Biochemist: The target is an autophagy-related protein from Mesangiospermae, and the binder is an antibody Fv. Which surface does it cover?

Structural biologist: A strongly basic one. A helix presents lysines, arginines and a tyrosine. Beside it lie strand residues, some of them greasy, and loops that carry a few acidic side chains. Everything here, structures and outcomes alike, is a model's prediction; no experiment has tested any of it.

Biochemist: Here are the sequences, with each chain numbered straight through from its first residue.
Target: MAKSSFKVEHPLERRQAESSRIREKYPDRIPVIVERAEKSDISDIDKKKYLVPADLTVGQFVYVVRKRINLSAEMAIFVFVRNILPPTAALMSAIYEENKDEDGFLYMTYSGENTFGFLELGN
Starting binder: VH: EVKLEESGGGLVQAGGSMKLSCVASGFTFDYLITNWVRQSPEKGLEWVAEILQDPFSTATHYAESVKGRFSISRDDSRSTVYLQMNNLRAEDTGIYYCTRISLGGSSVKDYWGQGTSVTVSS VL: DIVLTQSPASLAVSPGQRATISCRPSESLNAESLGFFNWFQQKPGQPPKLLIYAASKLESGVPARFTGSGSGTDFSLNIHPMEEDDIAMYFCQQDVTQSKTFGGGTKLEIK

Modelled complex:
Amino acid sequence: MAKSSFKVEHPLERRQAESSRIREKYPDRIPVIVERAEKSDISDIDKKKYLVPADLTVGQFVYVVRKRINLSAEMAIFVFVRNILPPTAALMSAIYEENKDEDGFLYMTYSGENTFGFLELGN
Amino acid sequence: EVKLEESGGGLVQAGGSMKLSCVASGFTFDYLITNWVRQSPEKGLEWVAEILQDPFSTATHYAESVKGRFSISRDDSRSTVYLQMNNLRAEDTGIYYCTRISLGGSSVKDYWGQGTSVTVSS
Amino acid sequence: DIVLTQSPASLAVSPGQRATISCRPSESLNAESLGFFNWFQQKPGQPPKLLIYAASKLESGVPARFTGSGSGTDFSLNIHPMEEDDIAMYFCQQDVTQSKTFGGGTKLEIK
Repeated sequence: MAKSSFKVEHPLERRQAESSRIREKYPDRIPVIVERAEKSDISDIDKKKYLVPADLTVGQFVYVVRKRINLSAEMAIFVFVRNILPPTAALMSAIYEENKDEDGFLYMTYSGENTFGFLELGN
Repeated sequence: EVKLEESGGGLVQAGGSMKLSCVASGFTFDYLITNWVRQSPEKGLEWVAEILQDPFSTATHYAESVKGRFSISRDDSRSTVYLQMNNLRAEDTGIYYCTRISLGGSSVKDYWGQGTSVTVSS
Repeated sequence: DIVLTQSPASLAVSPGQRATISCRPSESLNAESLGFFNWFQQKPGQPPKLLIYAASKLESGVPARFTGSGSGTDFSLNIHPMEEDDIAMYFCQQDVTQSKTFGGGTKLEIK
């Protein structure tokens, strides 16, 4: 699959309309789509769509995401934006402004492996 | 001031039902993770149930010892979290605390109410 | 469920000395993220109070004489120097899995 399943299921115009209504109703919140990375063995998340307070850090949001996934105690979770691990201390509002999609959502993927980092190592 | 206030505890016969309430006040954001934790001399602190609340989605989790008997729910318009307890057993006796994790601005704050006492008689 | 084994069950320490409390999970914990392994203090008639989160980070307003350390299957809380105000029950907690668990507690007293 070349795209997010949320993007496959919903036409751009509808996604744009939804994100606009969300931002109007909740101006201090960030609309986020969280999906499992392809080929990860990690459990699927129960819901994809989140409305995240603008003052949350990335690390705090990862804590929230982990609670929605049924993981064993020793497993790590990695949450990526455009295949890059964002700094845990960064604000979600900053990540959103830098990385929001044309549809107004921020897209994040999670994995039990840091495989995107291995691709950058190249070999 | 930030407060969590539990109510609804008391004495109940084994097999009976009881509903606890936790009213939250003074919180700036209402996206918090809320838990029920109980305490007894025999078992110490024991997590019971969790509700994760987001305007788009809700998730609930339960300790194995209470699955199928207890139900956690939330009424955002009243800033209240409930714990419905059915088929109560003697081992459910204890002090029930409502707790909340507040996230934001690089801080983690953990809030606890004063607790409400539940006694299940045989 | 992950069992957290605290030791000792009770501990008496002279003022000014060091108190050390151990917490050993039944499984290795990946506690690298925020809020996954915690220490609580509970004084009589009060609810528990968060002292340490993320294994080693002090909650706001907690004195620096409290330190948390460890990873995997071996975590500890250290109090140095011991003060009379530190008389309490102490509990470890994991929040790594969807089913949270607490240690059995350690009663800390003045010797």

Biochemist: The first candidate is H:E50Q + L:Q98L, in heavy CDR2 and light CDR3. Any binding penalty from the pair?

Structural biologist: Yes, a predicted penalty, so the start remains the running best. H:E50 forms a salt bridge with target K67, and Q50 only grazes that lysine. The L:Q98 side chain hydrogen-bonds to K67's backbone, whereas L98 merely rests against K67 and N70. Both swaps give up polar contacts, which probably matters on so charged a surface, but their shares can't be separated.

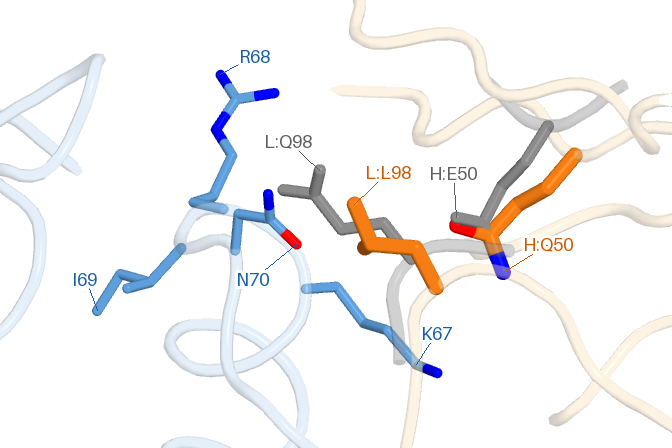
Close-up of L:Q98L and H:E50Q, with old side chains gray, new ones orange, and target K67, R68, I69 and N70 blue. Dashes in these pictures mark polar contacts in a single prediction; the text counts only contacts that most of the models share.

Biochemist: Verdict on L:E27F + L:V96L, in light CDR1 and CDR3?

Structural biologist: Detrimental, by prediction, and not adopted. L:E27 sits near target E74, a like charge, and F27 instead lies against A73 and E74. L96 keeps its backbone hydrogen bond to R66 but loses V96's contact with A73. Elsewhere, L:S28 loses its backbone pairing with E74. Perhaps the longer leucine fits less well beside small A73.

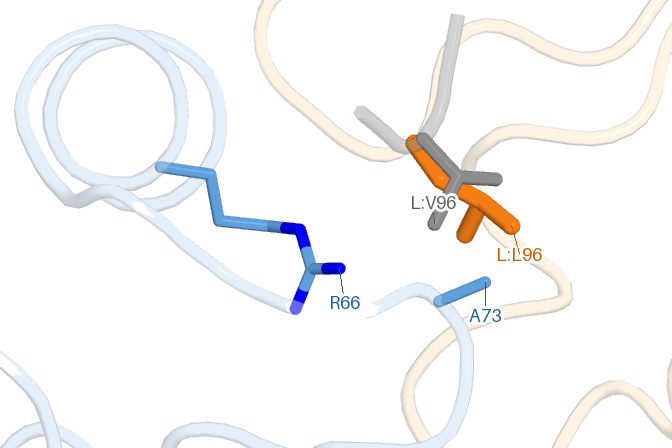
Close-up of L:V96L with target R66 and A73.

Biochemist: Label the H:Q53S + H:S106G variant, in heavy CDR2 and CDR3, as gain, loss or neutral with respect to binding.

Structural biologist: Gain, as modelled. Both substitutions carry forward into a new running best. The contacts don't explain it well: position 53 has no steady partner before or after, and position 106 touches the target only lightly, near Q60 at first and then near D55 and T57 too. L:Q98 adds a side-chain hydrogen bond to I69's backbone. Neither substitution can be credited alone.

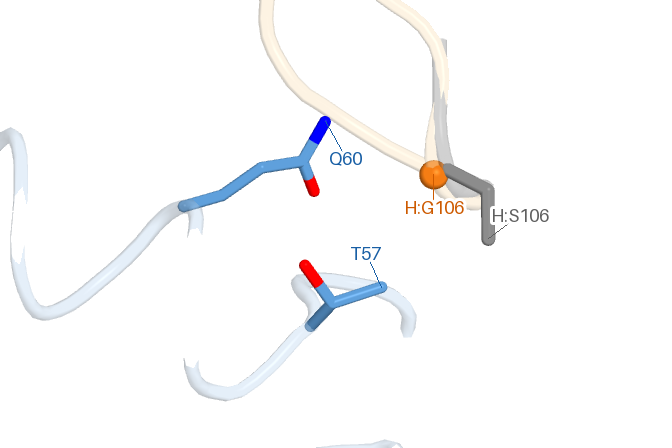
Close-up of H:S106G with target T57 and Q60.

Biochemist: Would H:L52Y + H:G104L + L:D95I hurt how this binder sticks to the target?

Structural biologist: Yes, it's predicted to hurt badly, and the running best stands. H:L52 lies against target K67 and R68, H:G104 sits lightly by D55, L56 and Q60, and L:D95 bridges to K67 and hydrogen-bonds to Y63. The model offers no trustworthy placement for the variant, so its new contacts can't be read. Isoleucine does remove D95's charge, a plausible part of the loss.

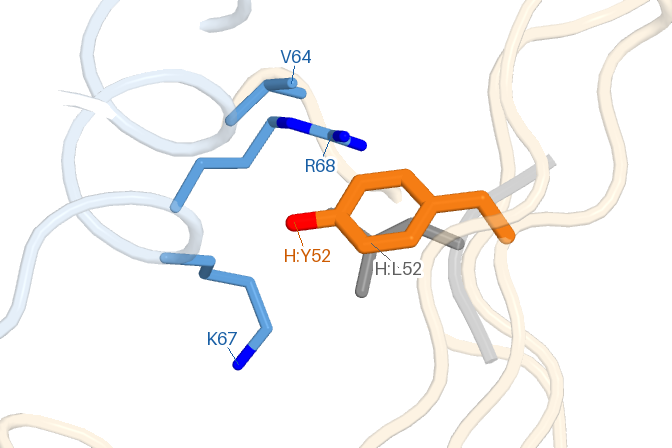
Close-up of H:L52Y, laid onto the earlier design's pose, with target V64, K67 and R68.

Biochemist: Suppose H:P55G + H:L103F were introduced into the binder. What would happen to its binding?

Structural biologist: It would probably weaken, by the model's estimate, so neither is kept. H:P55 nestles against target Y26 and L51, while G55 only brushes L51. H:F103 keeps L103's contacts with Q60 and Y63 and adds L56, yet the candidate still falls behind. Glycine has no side chain to cover Y26, which may be part of the cost.

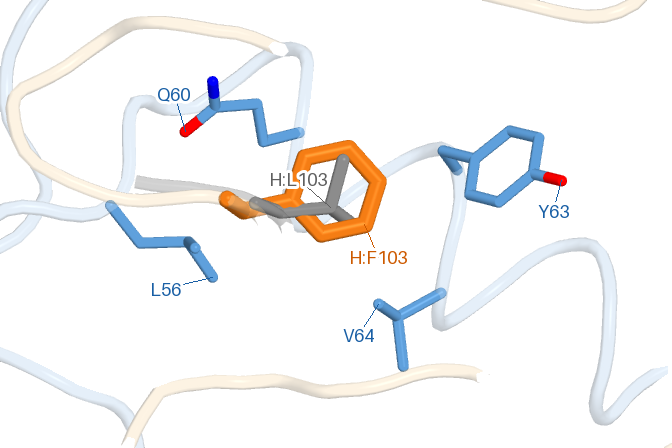
Close-up of H:L103F with target L56, Q60, Y63 and V64.

Biochemist: What consequence does H:L52E + H:G104D + L:V96P have for the binding of the binder to the target?

Structural biologist: Binding is predicted to become much weaker, and the running best is unchanged. Again there is no reliable pose, so only the old contacts are known: L52 on target K67 and R68, G104 near Q60, and V96 against A73 with its backbone bonded to R66. Proline has no backbone NH to offer, which might disturb that last position, but the three changes can't be untangled.

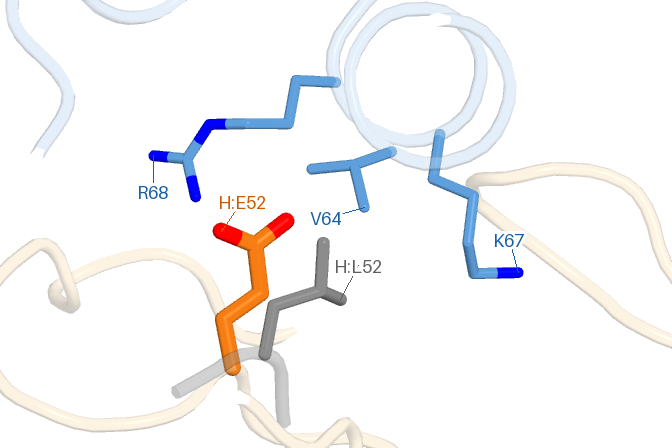
Close-up of H:L52E, laid onto the earlier design's pose, with target V64, K67 and R68.

Biochemist: Any binding penalty from H:E50Y + L:Q98V?

Structural biologist: Yes, a large one is predicted, and the candidate is dropped. H:Y50 lies against target K67 and its side chain hydrogen-bonds to that residue's backbone, but E50's salt bridge is gone. L:V98 loses the side-chain hydrogen bonds to the backbones of K67 and I69, leaving faint contact. Valine can't form those bonds, a likely contributor.

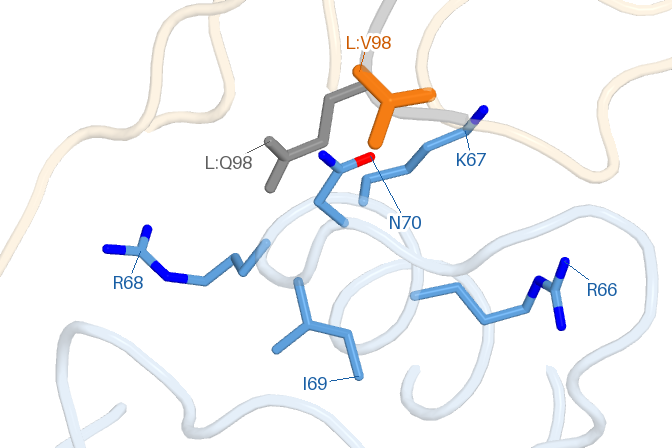
Close-up of L:Q98V with target R66, K67, R68, I69 and N70.

Biochemist: Verdict on H:F29W + H:P55V, in heavy CDR1 and CDR2?

Structural biologist: Neutral, as predicted, so the running best keeps F29 and P55. H:F29 leans on target D28, and W29 shifts to a light touch on R29. H:V55 holds the same two neighbors as proline, Y26 and L51. A compact greasy side chain seems to be enough there.

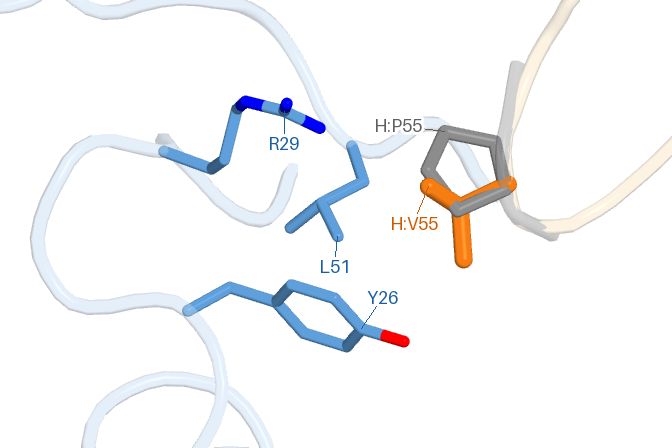
Close-up of H:P55V with target Y26, R29 and L51.

Biochemist: Label the H:S57Y + L:E27L + L:F36E variant as gain, loss or neutral with respect to binding.

Structural biologist: Loss, and a large one by prediction; none of it is retained. H:S57 touches target K47 and makes a backbone hydrogen bond to R68; Y57 covers both residues but loses that bond. L:L27 makes only slight contact with E74. L:F36 lies against Y63 and R66, and E36 hardly reaches either. Swapping an aromatic for a charged side chain probably costs greasy contact with Y63, though the blame is shared.

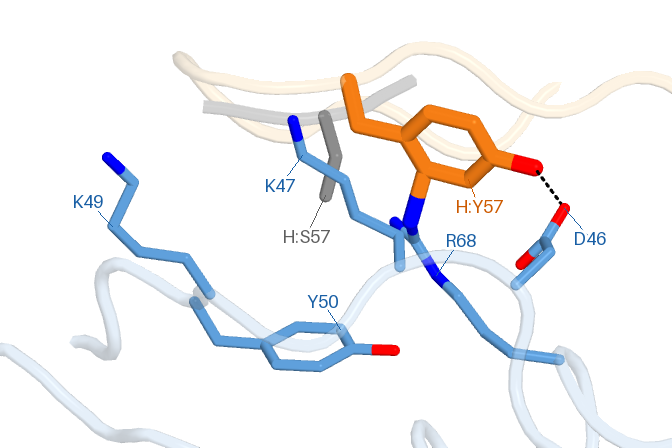
Close-up of H:S57Y with target D46, K47, K49, Y50 and R68.

Biochemist: Would H:Y31H + L:L34T hurt how this binder sticks to the target?

Structural biologist: Yes, badly, according to the model, and the running best holds. H:Y31 lies against target P53 and V64, and H31 keeps only P53. L:L34 covers Q60, while T34 finds no steady partner. L:E32 gains a salt bridge with R66, but L:S28 and L:N30 lose their backbone pairings with E74 and A73. Both new side chains are smaller, which may leave surface uncovered.

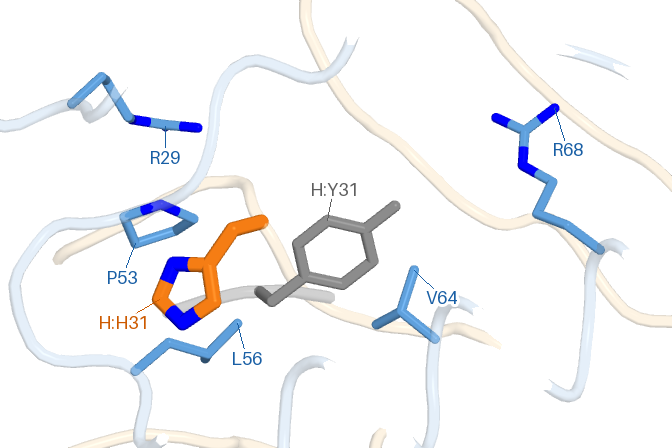
Close-up of H:Y31H with target R29, P53, L56, V64 and R68.

Biochemist: Suppose H:Y31V + H:L103I were introduced into the binder. What would happen to its binding?

Structural biologist: It would probably weaken a great deal, again by prediction, so both are rejected. The contacts hardly account for it. H:V31 keeps target P53 and V64 and adds L56, and I103 still covers Q60 and Y63. The one listed loss is H:G105's backbone pairing with D55.

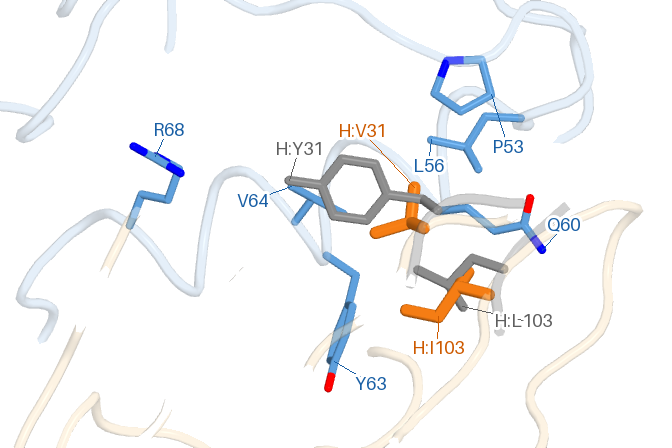
Close-up of H:Y31V and H:L103I with target P53, L56, Q60, Y63, V64 and R68.

Biochemist: What consequence does H:D30P + H:I33F + L:F36M have for the binding of the binder to the target?

Structural biologist: Binding is predicted to become stronger, and all three substitutions enter the running best. H:D30 sits near target D55, a like charge; P30 rests on R29 instead. H:F33 keeps I33's contacts with Y63 and K67 and adds V64. L:M36 still covers Y63 and R66. H:D54 gains a salt bridge with K47, even as H:E50 loses its bridge to K67. Relieving the D30–D55 repulsion may help, but no single change can claim the gain.

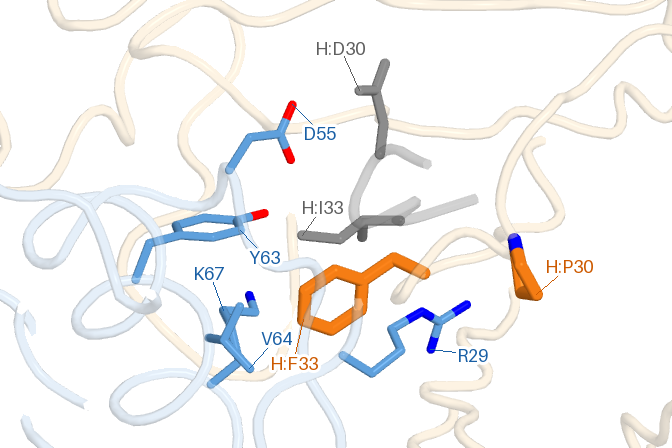
Close-up of H:I33F and H:D30P with target R29, D55, Y63, V64 and K67.

Biochemist: Any binding penalty from H:S57Y + H:G105K, tried on that updated design?

Structural biologist: Yes, a penalty is predicted, and the running best stays put. H:S57 now hydrogen-bonds to target K47; Y57 lies against K47 and Y50 and bonds to Y50 instead. H:K105 keeps the backbone pairing with D55 and lies against it. Meanwhile H:D54 loses its salt bridge with K47, and H:F56 loses P31. The bulk of tyrosine may disturb those neighbors.

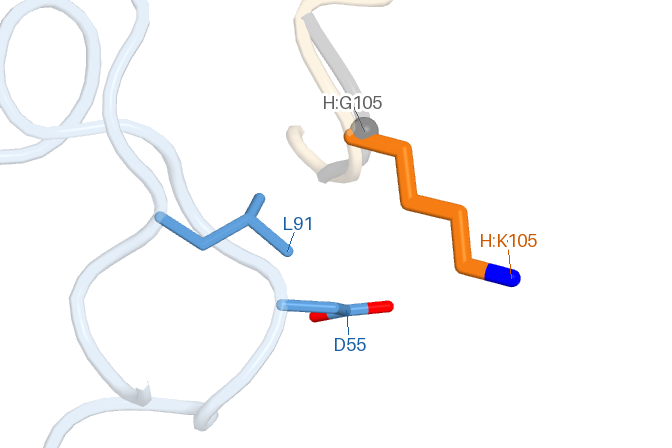
Close-up of H:G105K with target D55 and L91.

Biochemist: Verdict on H:L103Y + L:D95E?

Structural biologist: Detrimental, strongly so by prediction, and not carried forward. H:L103 sits on target L56 and Y63; L:D95 bonds to Y63 and bridges to K67. No dependable pose emerges for the variant. Glutamate keeps the charge but is longer, so size might matter at 95, though L103Y could equally be responsible.

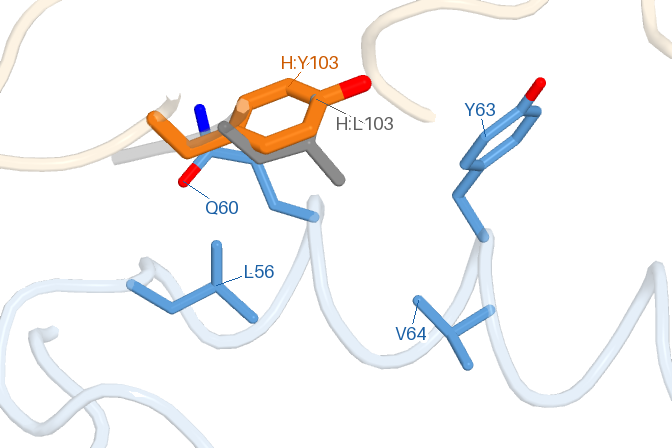
Close-up of H:L103Y with target L56, Q60, Y63 and V64.

Biochemist: Label the H:S107Q + L:E27F + L:D95Y variant as gain, loss or neutral with respect to binding.

Structural biologist: Loss, with a large predicted drop; the running best survives. H:Q107 keeps the backbone hydrogen bond to target Q60, and L:F27 lies against E74. L:Y95 still covers Y63 but loses both the hydrogen bond to it and the salt bridge with K67. H:E50 regains its own bridge to K67, evidently without making up the difference. Losing D95's negative charge is a likely factor.

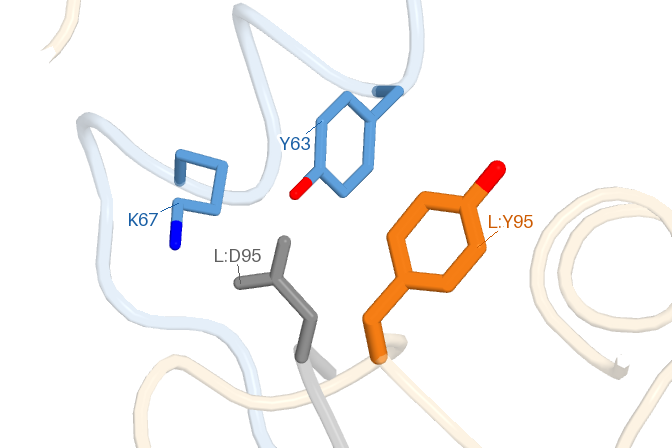
Close-up of L:D95Y with target Y63 and K67.

Biochemist: Would H:L52A + L:L34N hurt how this binder sticks to the target?

Structural biologist: Yes, it's predicted to hurt, so neither is adopted. H:L52 rests on target K47, while the smaller A52 just grazes R68. L:N34 gains a side-chain hydrogen bond to I77's backbone. H:E50 bridges to K67 again, but H:D54 loses K47, H:F33 loses V64 and H:F56 loses P31. Alanine probably fills too little space.

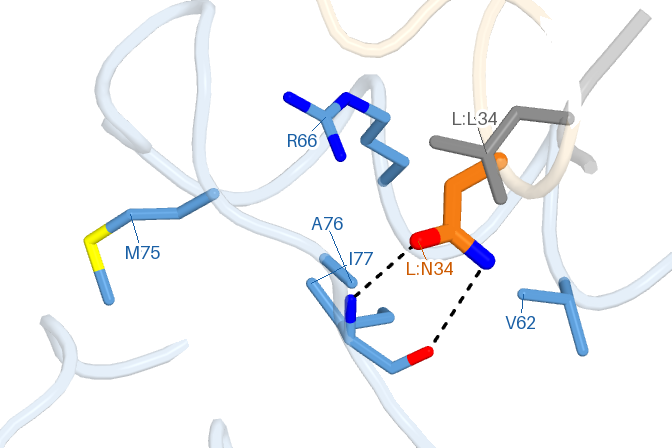
Close-up of L:L34N with target V62, R66, M75, A76 and I77.

Biochemist: Which design finishes on top?

Structural biologist: The one carrying H:Q53S + H:S106G + H:D30P + H:I33F + L:F36M, predicted to be far better than the start.
Final binder: VH: EVKLEESGGGLVQAGGSMKLSCVASGFTFPYLFTNWVRQSPEKGLEWVAEILSDPFSTATHYAESVKGRFSISRDDSRSTVYLQMNNLRAEDTGIYYCTRISLGGGSVKDYWGQGTSVTVSS VL: DIVLTQSPASLAVSPGQRATISCRPSESLNAESLGMFNWFQQKPGQPPKLLIYAASKLESGVPARFTGSGSGTDFSLNIHPMEEDDIAMYFCQQDVTQSKTFGGGTKLEIK

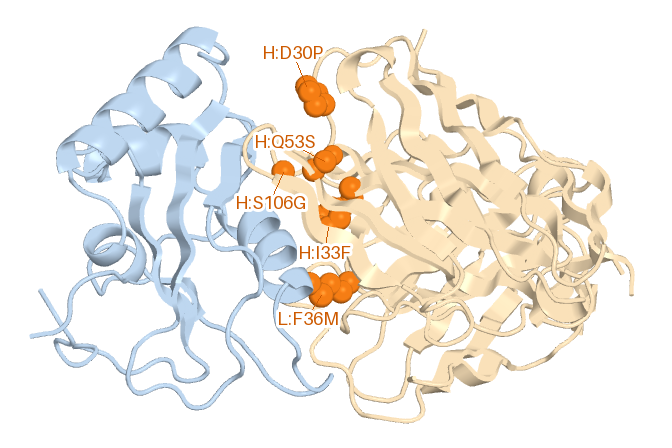
The whole final complex, target pale blue and binder pale orange, with side chains that differ from the start as orange spheres.

Biochemist: So what does this target want from a binder?

Structural biologist: The predictions favor acidic side chains facing the lysines. L:D95 bonds to Y63 and bridges to K67, and isoleucine, glutamate and tyrosine all arrive with large losses, though always in company. H:D54, never varied, serves K47 and L51. H:E50 is subtler: glutamine and tyrosine both coincide with losses, yet the best design lacks its bridge to K67.

Greasy side chains belong between those charges. H:F56, also never varied, covers I22, Y50 and L51, and H:F33 covers Y63 and V64. Leucine remains the best choice seen at H:52 and H:103. H:55 tolerates proline or valine, while glycine appears in a weaker candidate. L:36 accepts methionine, but glutamate there accompanies a large loss.

On the light chain, the predictions favor keeping V96 beside A73 and a polar Q98 that can bond to K67's backbone. They advise against tyrosine at H:57, present in two losing candidates, and against assuming that removing a like charge always pays: replacing L:E27 near E74 never coincides with a gain. Since every candidate combines substitutions, these are leanings, not isolated effects.